# A minibinder against a Stenotrophomonas DUF4375 protein

This site on the DUF4375 domain-containing protein from Stenotrophomonas posed a problem of mixed chemistry. Acidic side chains and arginines lay among aromatic rings and exposed glycines, so a binder had to cover nonpolar patches without stranding the charges beside them.

Target sequence: MQDQRYFAINALINDVYRGGLDAYFQNSAGGYIAEALAGLGEMQQLDVRDIVLAAQQLLFGNEAMEDHHAQRRLQIYRADGYLDDEVETALDALDGRFYALVDDGQLEELLKAYAERHRLYAAF

Starting binder, 86 residues: MDIIKRYEIVEEYFKDGRSNPEEVKRVYREGSRKMIVSEDPEKAYEELKKFVKENKDDEIAKNVARFLIGQTGSDKQFEEIMEILK

Here is the predicted structure of the unmutated complex.
Amino acid sequence: MQDQRYFAINALINDVYRGGLDAYFQNSAGGYIAEALAGLGEMQQLDVRDIVLAAQQLLFGNEAMEDHHAQRRLQIYRADGYLDDEVETALDALDGRFYALVDDGQLEELLKAYAERHRLYAAF
Amino acid sequence: MDIIKRYEIVEEYFKDGRSNPEEVKRVYREGSRKMIVSEDPEKAYEELKKFVKENKDDEIAKNVARFLIGQTGSDKQFEEIMEILK
């Protein structure tokens, strides 16, 4: 449980820095969103958690997220592989807020302390 | 190979990637979009190989390709891309 939360948050950070929040949701790491949200709440990182929730609402609306990343891609992107323009604009703003909150390294320091307290392997 | 191990391998290439997330995101979206529109997993992999060959001297694009194959490829495809990018 704690090791899944640790992995889930590290994968979230990595995916958002590599491809944005839509990359996270369309990739295998997006299947760990429940663990990521729970871990962020546990660590009192509510602003980051709320950004992830906002992105989820933006990309999927009232539709339940599919378990398979390939199916999530079909939920997210048009047939031409692009986001709707309005969605992309809103998502880019969420990405910017995510970067602003995470750039100072505080969340990553908290993750290292979390791993130490629970004697988790730091695979990343 | 499980997803955690793939993340570990790819992380070694992205350690300095935080400095320009908007450029990395732009390159990722370019490569990812071509794979998404393919819908056939084998055609998507061939598009990734083409992206790699077209961008062999672009370190951002090479790291993006490592990330893309790490997320979606079979073990054989992952190993093949990682070898090409050496």
């Amino acid at each position: 449980m704690q090791d899944q939360r640790y992995f889930a948050i590290n994968a979230l950070i990595n995916d958002v820095y590599r491809g944005g929040l839509d990359a996270y949701f369309q990739n295998s790491a997006g299947g760990y969103i429940a663990e990521a949200l729970a871990g962020l709440g546990e660590m009192q990182q509510l602003d980051v958690r709320d950004i992830v929730l906002a992105a989820q609402q933006l990309l999927f609306g009232n539709e339940a997220m599919e378990d398979h990343h390939a199916q999530r891609r079909l939920q997210i992107y048009r047939a031409d592989g692009y986001l709707d323009d309005e969605v992309e604009t809103a998502l880019d703003a969420l990405d910017g807020r995510f970067y602003a909150l995470v750039d100072d390294g505080q969340l990553e320091e908290l993750l290292k302390a979390y791993a130490e307290r629970h004697r988790l392997y730091a695979a990343f | 190979m499980d997803i955690i191990k793939r993340y570990e391998i790819v992380e070694e290439y992205f350690k300095d990637g935080r400095s320009n997330p908007e450029e990395v995101k732009r390159v990722y979206r370019e490569g990812s979009r071509k794979m998404i529109v393919s819908e056939d997993p084998e055609k998507a992999y061939e598009e990734l190989k083409k992206f790699v060959k077209e961008n062999k001297d672009d370190e951002i694009a090479k790291n993006v390709a490592r990330f893309l194959i790490g997320q979606t490829g079979s073990d054989k495809q992952f190993e093949e891309i990682m070898e090409i990018l050496k």

The binder's helix 1 lay along target F7, A11 and N14, helix 2 ran from target Y17 across G19 to Y82, and the end of helix 4 approached target D15 and N27. A script made replacements in the binder, each time starting from the running best. All structures and binding outcomes were computed, and none was measured.

## The surface around target R18 and G19

With V24S+F67M+Q71S, computed binding went up, and this candidate became the running best. Binder S24 stayed against target R18 and added a hydrogen bond to its backbone, while M67 covered target D15 and R18 as the phenylalanine had. In the loop after helix 4, S71 gained hydrogen bonds to target N27 and H69. The new polar contacts probably helped, though no replacement was tested alone.

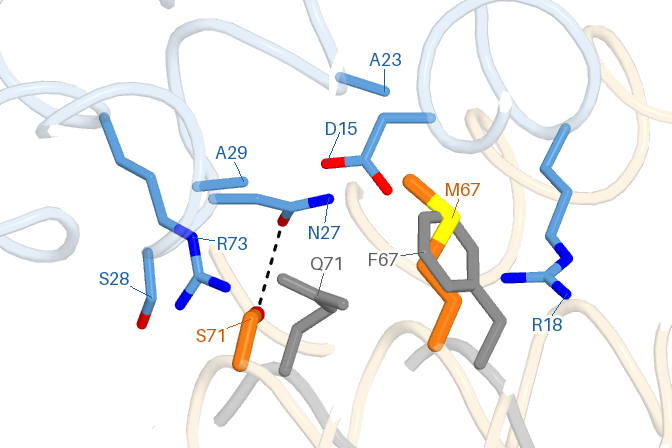
Q71S and F67M near target D15, R18 and N27, with old side chains gray, new ones orange and target residues blue. Dashes in these pictures mark polar contacts in a single prediction; the text goes by what most predictions agree on, which may be fewer bonds.

K25H+R33V+T72E sent computed binding sharply down, leaving no reliable placement for the binder. Its K25 had lain across target G19 and G20 and paired with D92 and D95, while R33 had hydrogen-bonded to target Y82. Histidine is shorter than lysine and mostly neutral, so it probably could not sustain those salt bridges.

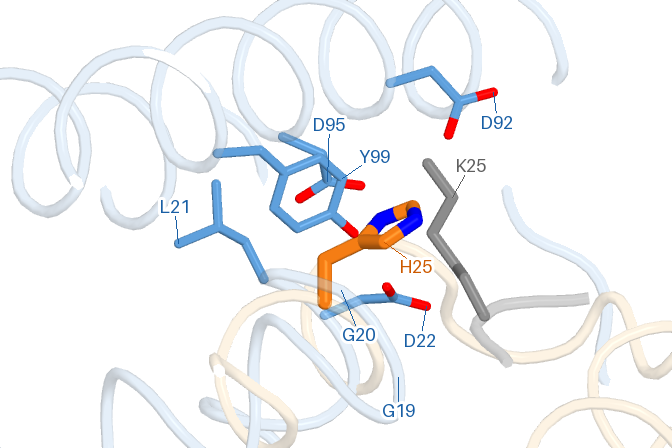
K25H laid onto the earlier pose, near target G20, D92 and D95.

## Helix 1 and the neighboring ring of helix 2

Computed binding fell steeply with I4Y+Y7A+V64L. Binder Y7 had rested against target F7, A11 and F124 and made hydrogen bonds nearby, whereas alanine held no lasting contact. Y4 only grazed target F7, and L64 stayed clear of the target. Helix 1 seemed to have lost much of its footing.

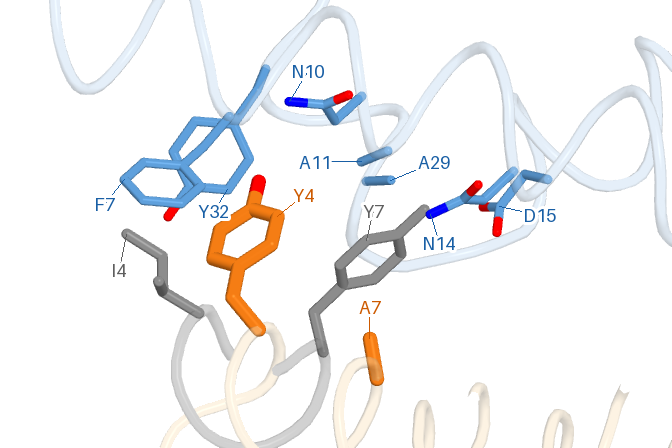
Y7A and I4Y near target F7, A11 and N14.

Y7K+E8D+F14V lowered computed binding. Binder K7 still reached target F7 but made none of tyrosine's hydrogen bonds, and D8 lost a marginal contact with target A123. V14 touched target N10, where phenylalanine had covered N14 and R18. Removing the broad aromatic faces was a plausible cost.

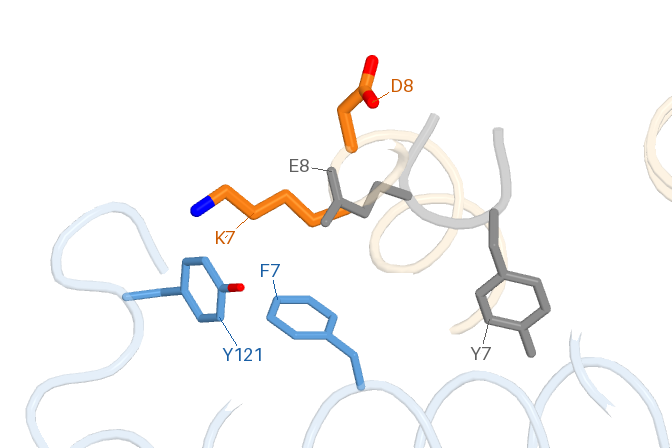
Y7K and E8D near target F7 and Y121, with the old binder laid onto the new pose.

E11M+Y28F raised computed binding and was carried forward. Binder M11 stayed against target N14, although it gave up glutamate's hydrogen bond there and its salt bridge to target R18. F28 lost the hydroxyl's bond to target N27 but covered G19, A23 and Q26. Polar groups pay to shed their water, so nonpolar side chains may have suited these spots better.

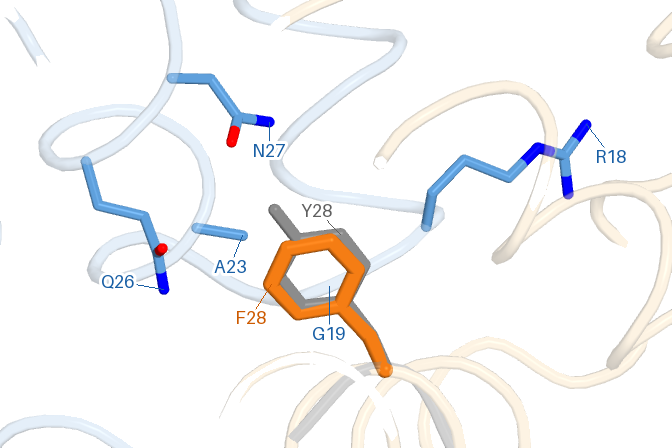
Y28F near target G19, A23, Q26 and N27.

## Along helix 2

For P21F+F28Y+R33T, computed binding dropped sharply and the binder's position became uncertain. Its P21 had nestled against target Y17 and Y99, and R33 against G81 and Y82. Tyrosine at 28 had been compatible with earlier poses, so suspicion fell mainly on the other replacements.

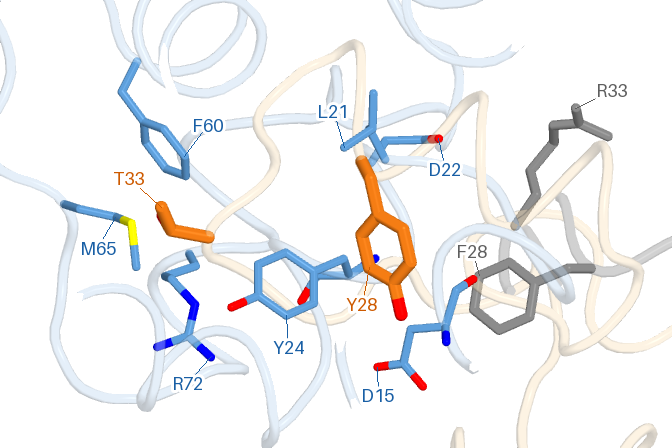
F28Y and R33T laid onto the earlier pose, with target D15, D22 and Y24.

P21W+K25N+R33L also brought a large fall in computed binding, with no dependable pose. Binder N25 lacked the charge and length that had let lysine reach target D92 and D95. L33 could offer no side-chain hydrogen bond, and tryptophan added bulk where proline had met the target's tyrosines.

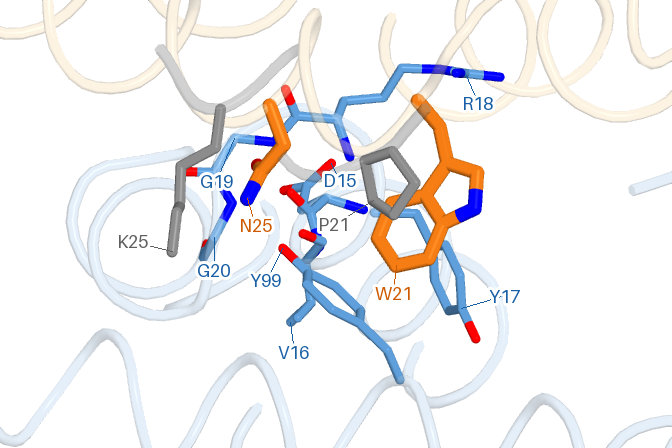
K25N and P21W laid onto the earlier pose, near target Y17, G19 and Y99.

Computed binding went far down with K25L+F28E+R33Q, and the complex could not be modelled with confidence. The candidate removed positive charges from helix 2 and put a carboxylate in place of the ring over target G19 and A23. Next to an acidic patch, that was probably an unfavorable exchange.

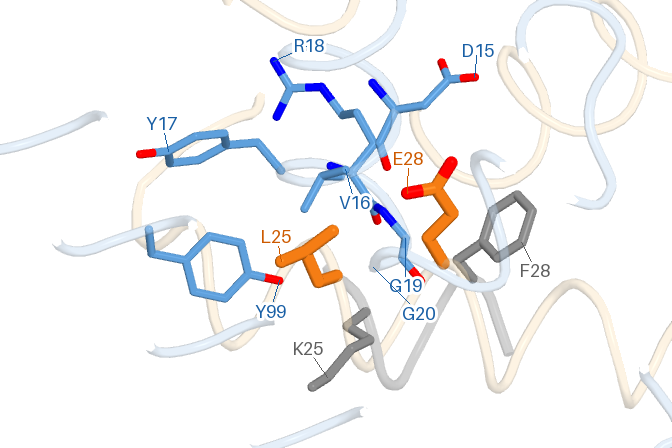
K25L and F28E laid onto the earlier pose, near target R18, G19 and G20.

## The flanks of target N14 and S28

M11H+S71H cut computed binding heavily. Binder H11 touched target F124 instead of N14. H71 remained against target N27 and kept a backbone bond to S28, but lost serine's other hydrogen bonds to S28 and H69. The small hydroxyl may have fitted this polar corner better than a ring.

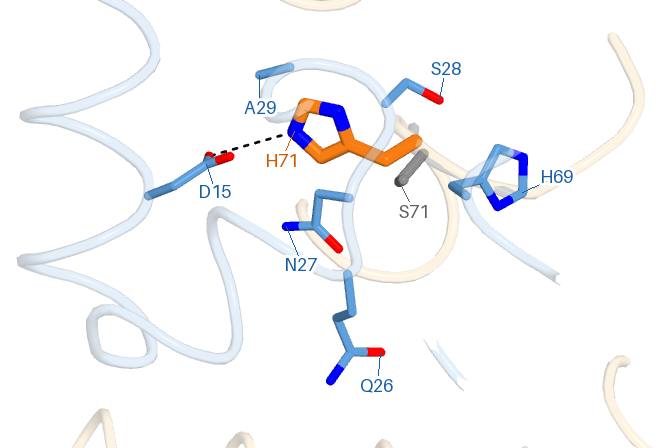
S71H near target N27, S28 and H69.

With M11N+F14Y+F28G, computed binding went down a long way. Binder N11 gained hydrogen bonds to target N14 and R18, and Y14 extended to target Y17, but G28 left the patch at target G19, A23 and Q26 uncovered. The added contacts apparently could not make up for the missing ring.

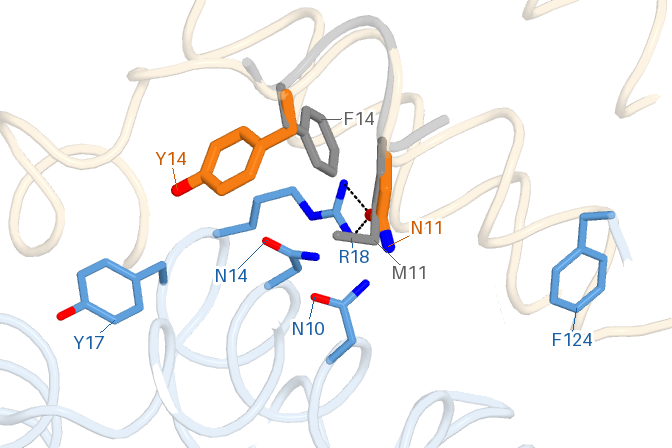
M11N and F14Y near target N14, Y17 and R18.

F14D+R18M+R33L drove computed binding far down and yielded no trustworthy pose. The binder's own R18, in the loop before helix 2, had formed salt bridges with target D103 and E108, which methionine could not do. The candidate also removed the ring against the target's R18 and the arginine against its Y82, so the cause could not be separated.

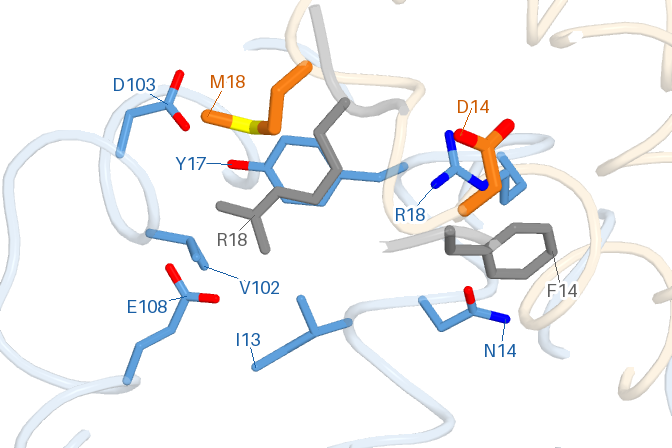
Binder R18M and F14D laid onto the earlier pose, near target R18, D103 and E108.

## The helix ends and the acidic patch

I36L+G70K left computed binding essentially unchanged, and the running best stood. Binder L36 kept target Y77 and traded G81 for R73. K70 formed a salt bridge with target D15 where glycine had made no lasting contact. Exposed ion pairs compete with water, which may explain why this one brought no net gain.

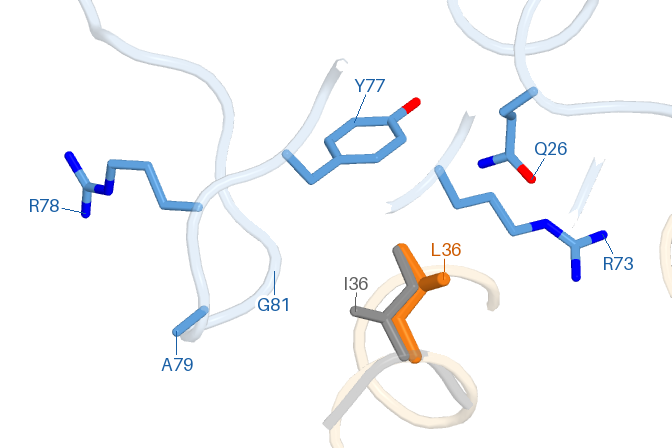
I36L near target R73, Y77 and G81.

Computed binding dropped steeply for I4V+R29N+V64Y, whose placement was unreliable. Binder R29 had sat among target D22, E88, D92 and D95, and a short, neutral asparagine could not replace its salt bridges. That seemed the likeliest cause, although the candidate also trimmed the side chain on target F7 and added bulk near target R18.

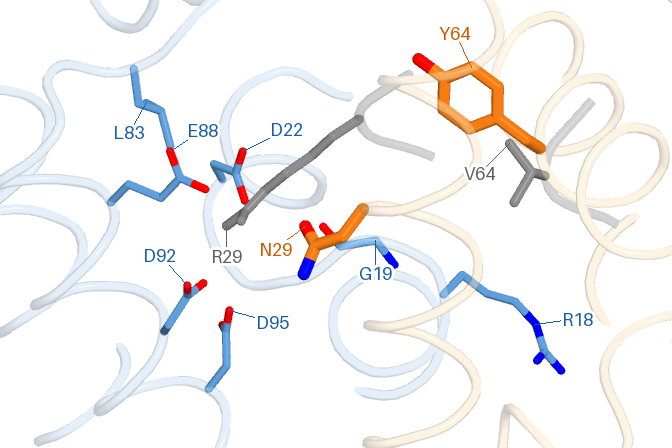
R29N and V64Y laid onto the earlier pose, with target R18, D22, E88 and D92.

F14L+K25Y+I36L produced a large decline in computed binding and no convincing pose. Binder L36 had already been accommodated, which pointed toward the loss of the ring at 14 or the charge at 25. Tyrosine had length, but no positive group for target D92 and D95.

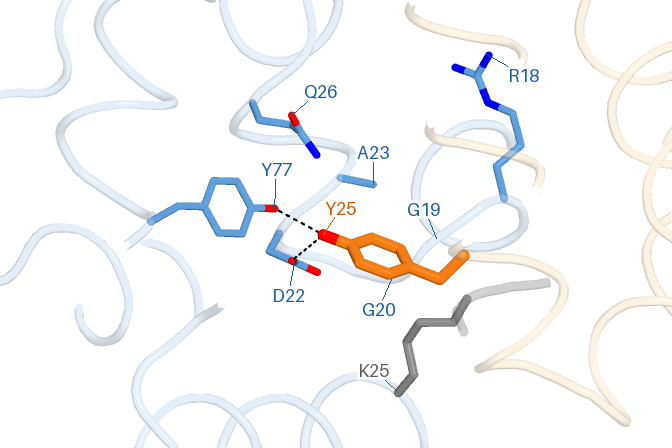
K25Y near target G19, G20 and D22.

Under K25V+R29N+R33G, computed binding plunged and the docking was again uncertain. These replacements stripped helix 2 of its salt bridges to the target's acidic patch and its side-chain contact with target Y82, probably leaving little to orient it.

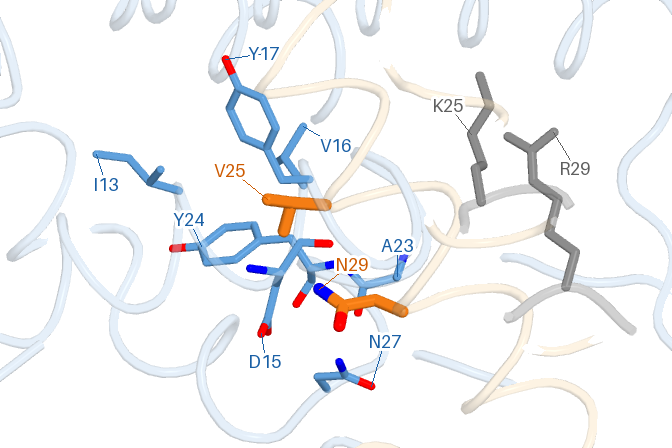
R29N and K25V laid onto the earlier pose, with target D15, Y17 and A23.

## The central patch and the rim at target R73

F28L+V37P+M67F took computed binding sharply down. Binder L28 touched only target G19, and F67 shifted from target R18 toward A23 and N27. P37 met target L74 instead of D80 and may have distorted helix 2. Leucine appeared to be an incomplete substitute for the flat ring.

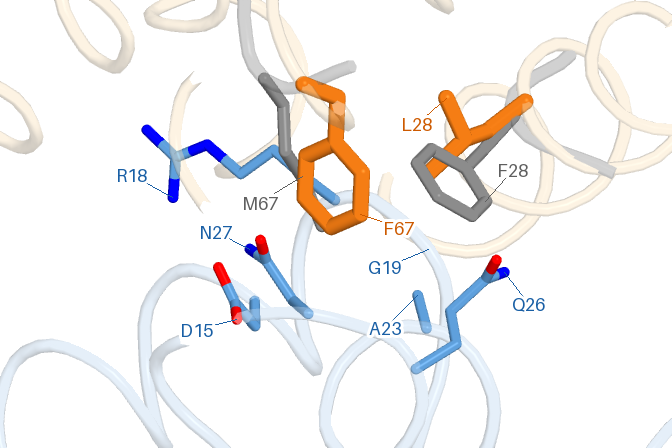
M67F and F28L near target G19, A23 and N27.

With I36L+G70K+T72D, computed binding went up, giving a new running best. Binder L36 and K70 repeated their earlier contacts. Where threonine had only brushed target H69 and R73, D72 hydrogen-bonded to the histidine and formed a salt bridge with the arginine. Because I36L+G70K alone had been neutral, the gain could be traced to T72D, at least in this background.

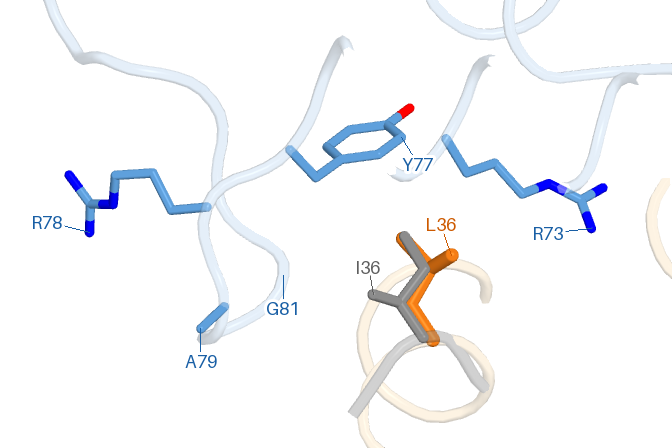
I36L near target R73, Y77 and G81.

E8M+P21W+F28T lowered computed binding greatly. Binder M8 lost touch with target F124, while W21 still met target Y17 and Y99. T28 hydrogen-bonded to the backbone of target R18 and kept G19, but left A23 and Q26. Once more, a smaller residue at 28 accompanied a fall.

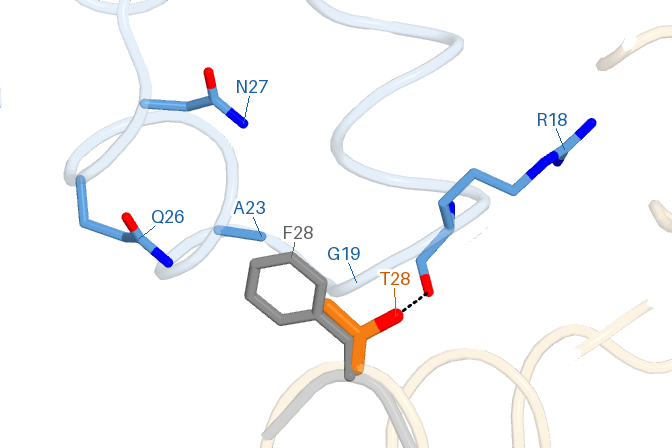
F28T near target R18, G19 and A23.

Computed binding went far down with Y7S+P21M+D72S. Binder S7 merely skimmed target A11, where tyrosine had spanned F7, A11, D15 and A29 and hydrogen-bonded to D15. S72 lost the bonds to target H69 and R73, whereas M21 retained proline's partners. The losses at 7 and 72 offered the simplest explanation.

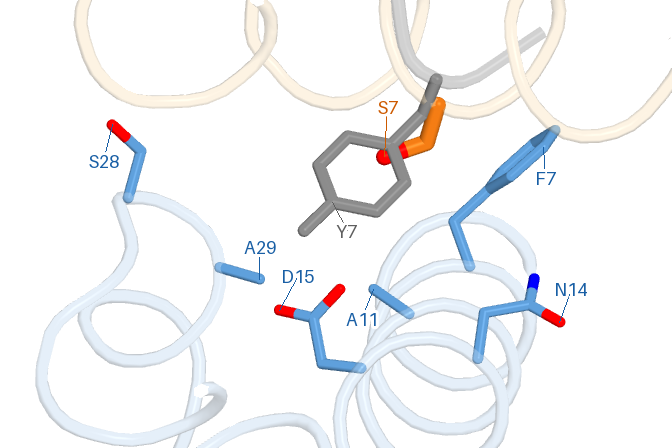
Y7S near target F7, A11 and D15.

## The whole interface

The best design combined V24S+F67M+Q71S, E11M+Y28F and I36L+G70K+T72D. Its computed binding was far above that of the start, and its interface was predicted with confidence.

Best design: MDIIKRYEIVMEYFKDGRSNPEESKRVFREGSRKMLVSEDPEKAYEELKKFVKENKDDEIAKNVARMLIKSDGSDKQFEEIMEILK

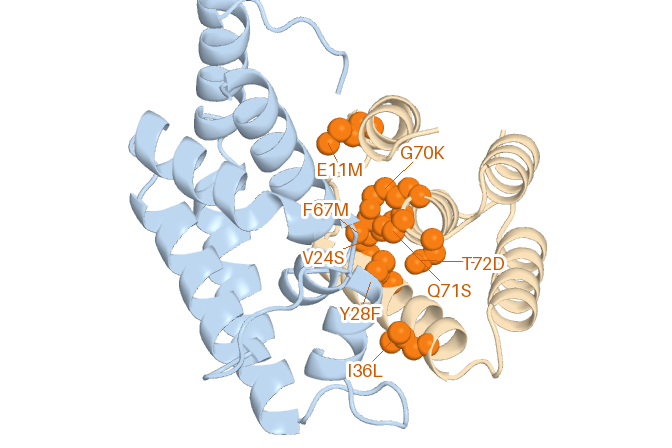
The final complex, with the target pale blue, the binder pale orange and side chains that differ from the start as orange spheres.

The predictions favored long, positive side chains on helix 2: binder K25 and R29 for the target's acidic patch around D92 and D95, and R33 for target G81 and Y82. Binder R18 similarly served target D103 and E108. Every candidate that replaced one of these lost a reliable pose, though always alongside other changes.

They also favored aromatic cover, with binder Y7 over target F7 and A11, F14 against target N14 and R18, and F28 over target G19 and A23. Methionine suited binder positions 11 and 67, and no candidate that enlarged P21 improved. Small polar groups completed the modelled interface: binder S24 at the backbone of target R18, S71 at target N27 and S28, and D72 at target H69 and R73.

The changes to avoid, on these predictions, were neutralizing the basic face of helix 2, shrinking the aromatic side chains, and giving up a ring's broad contact for an extra hydrogen bond.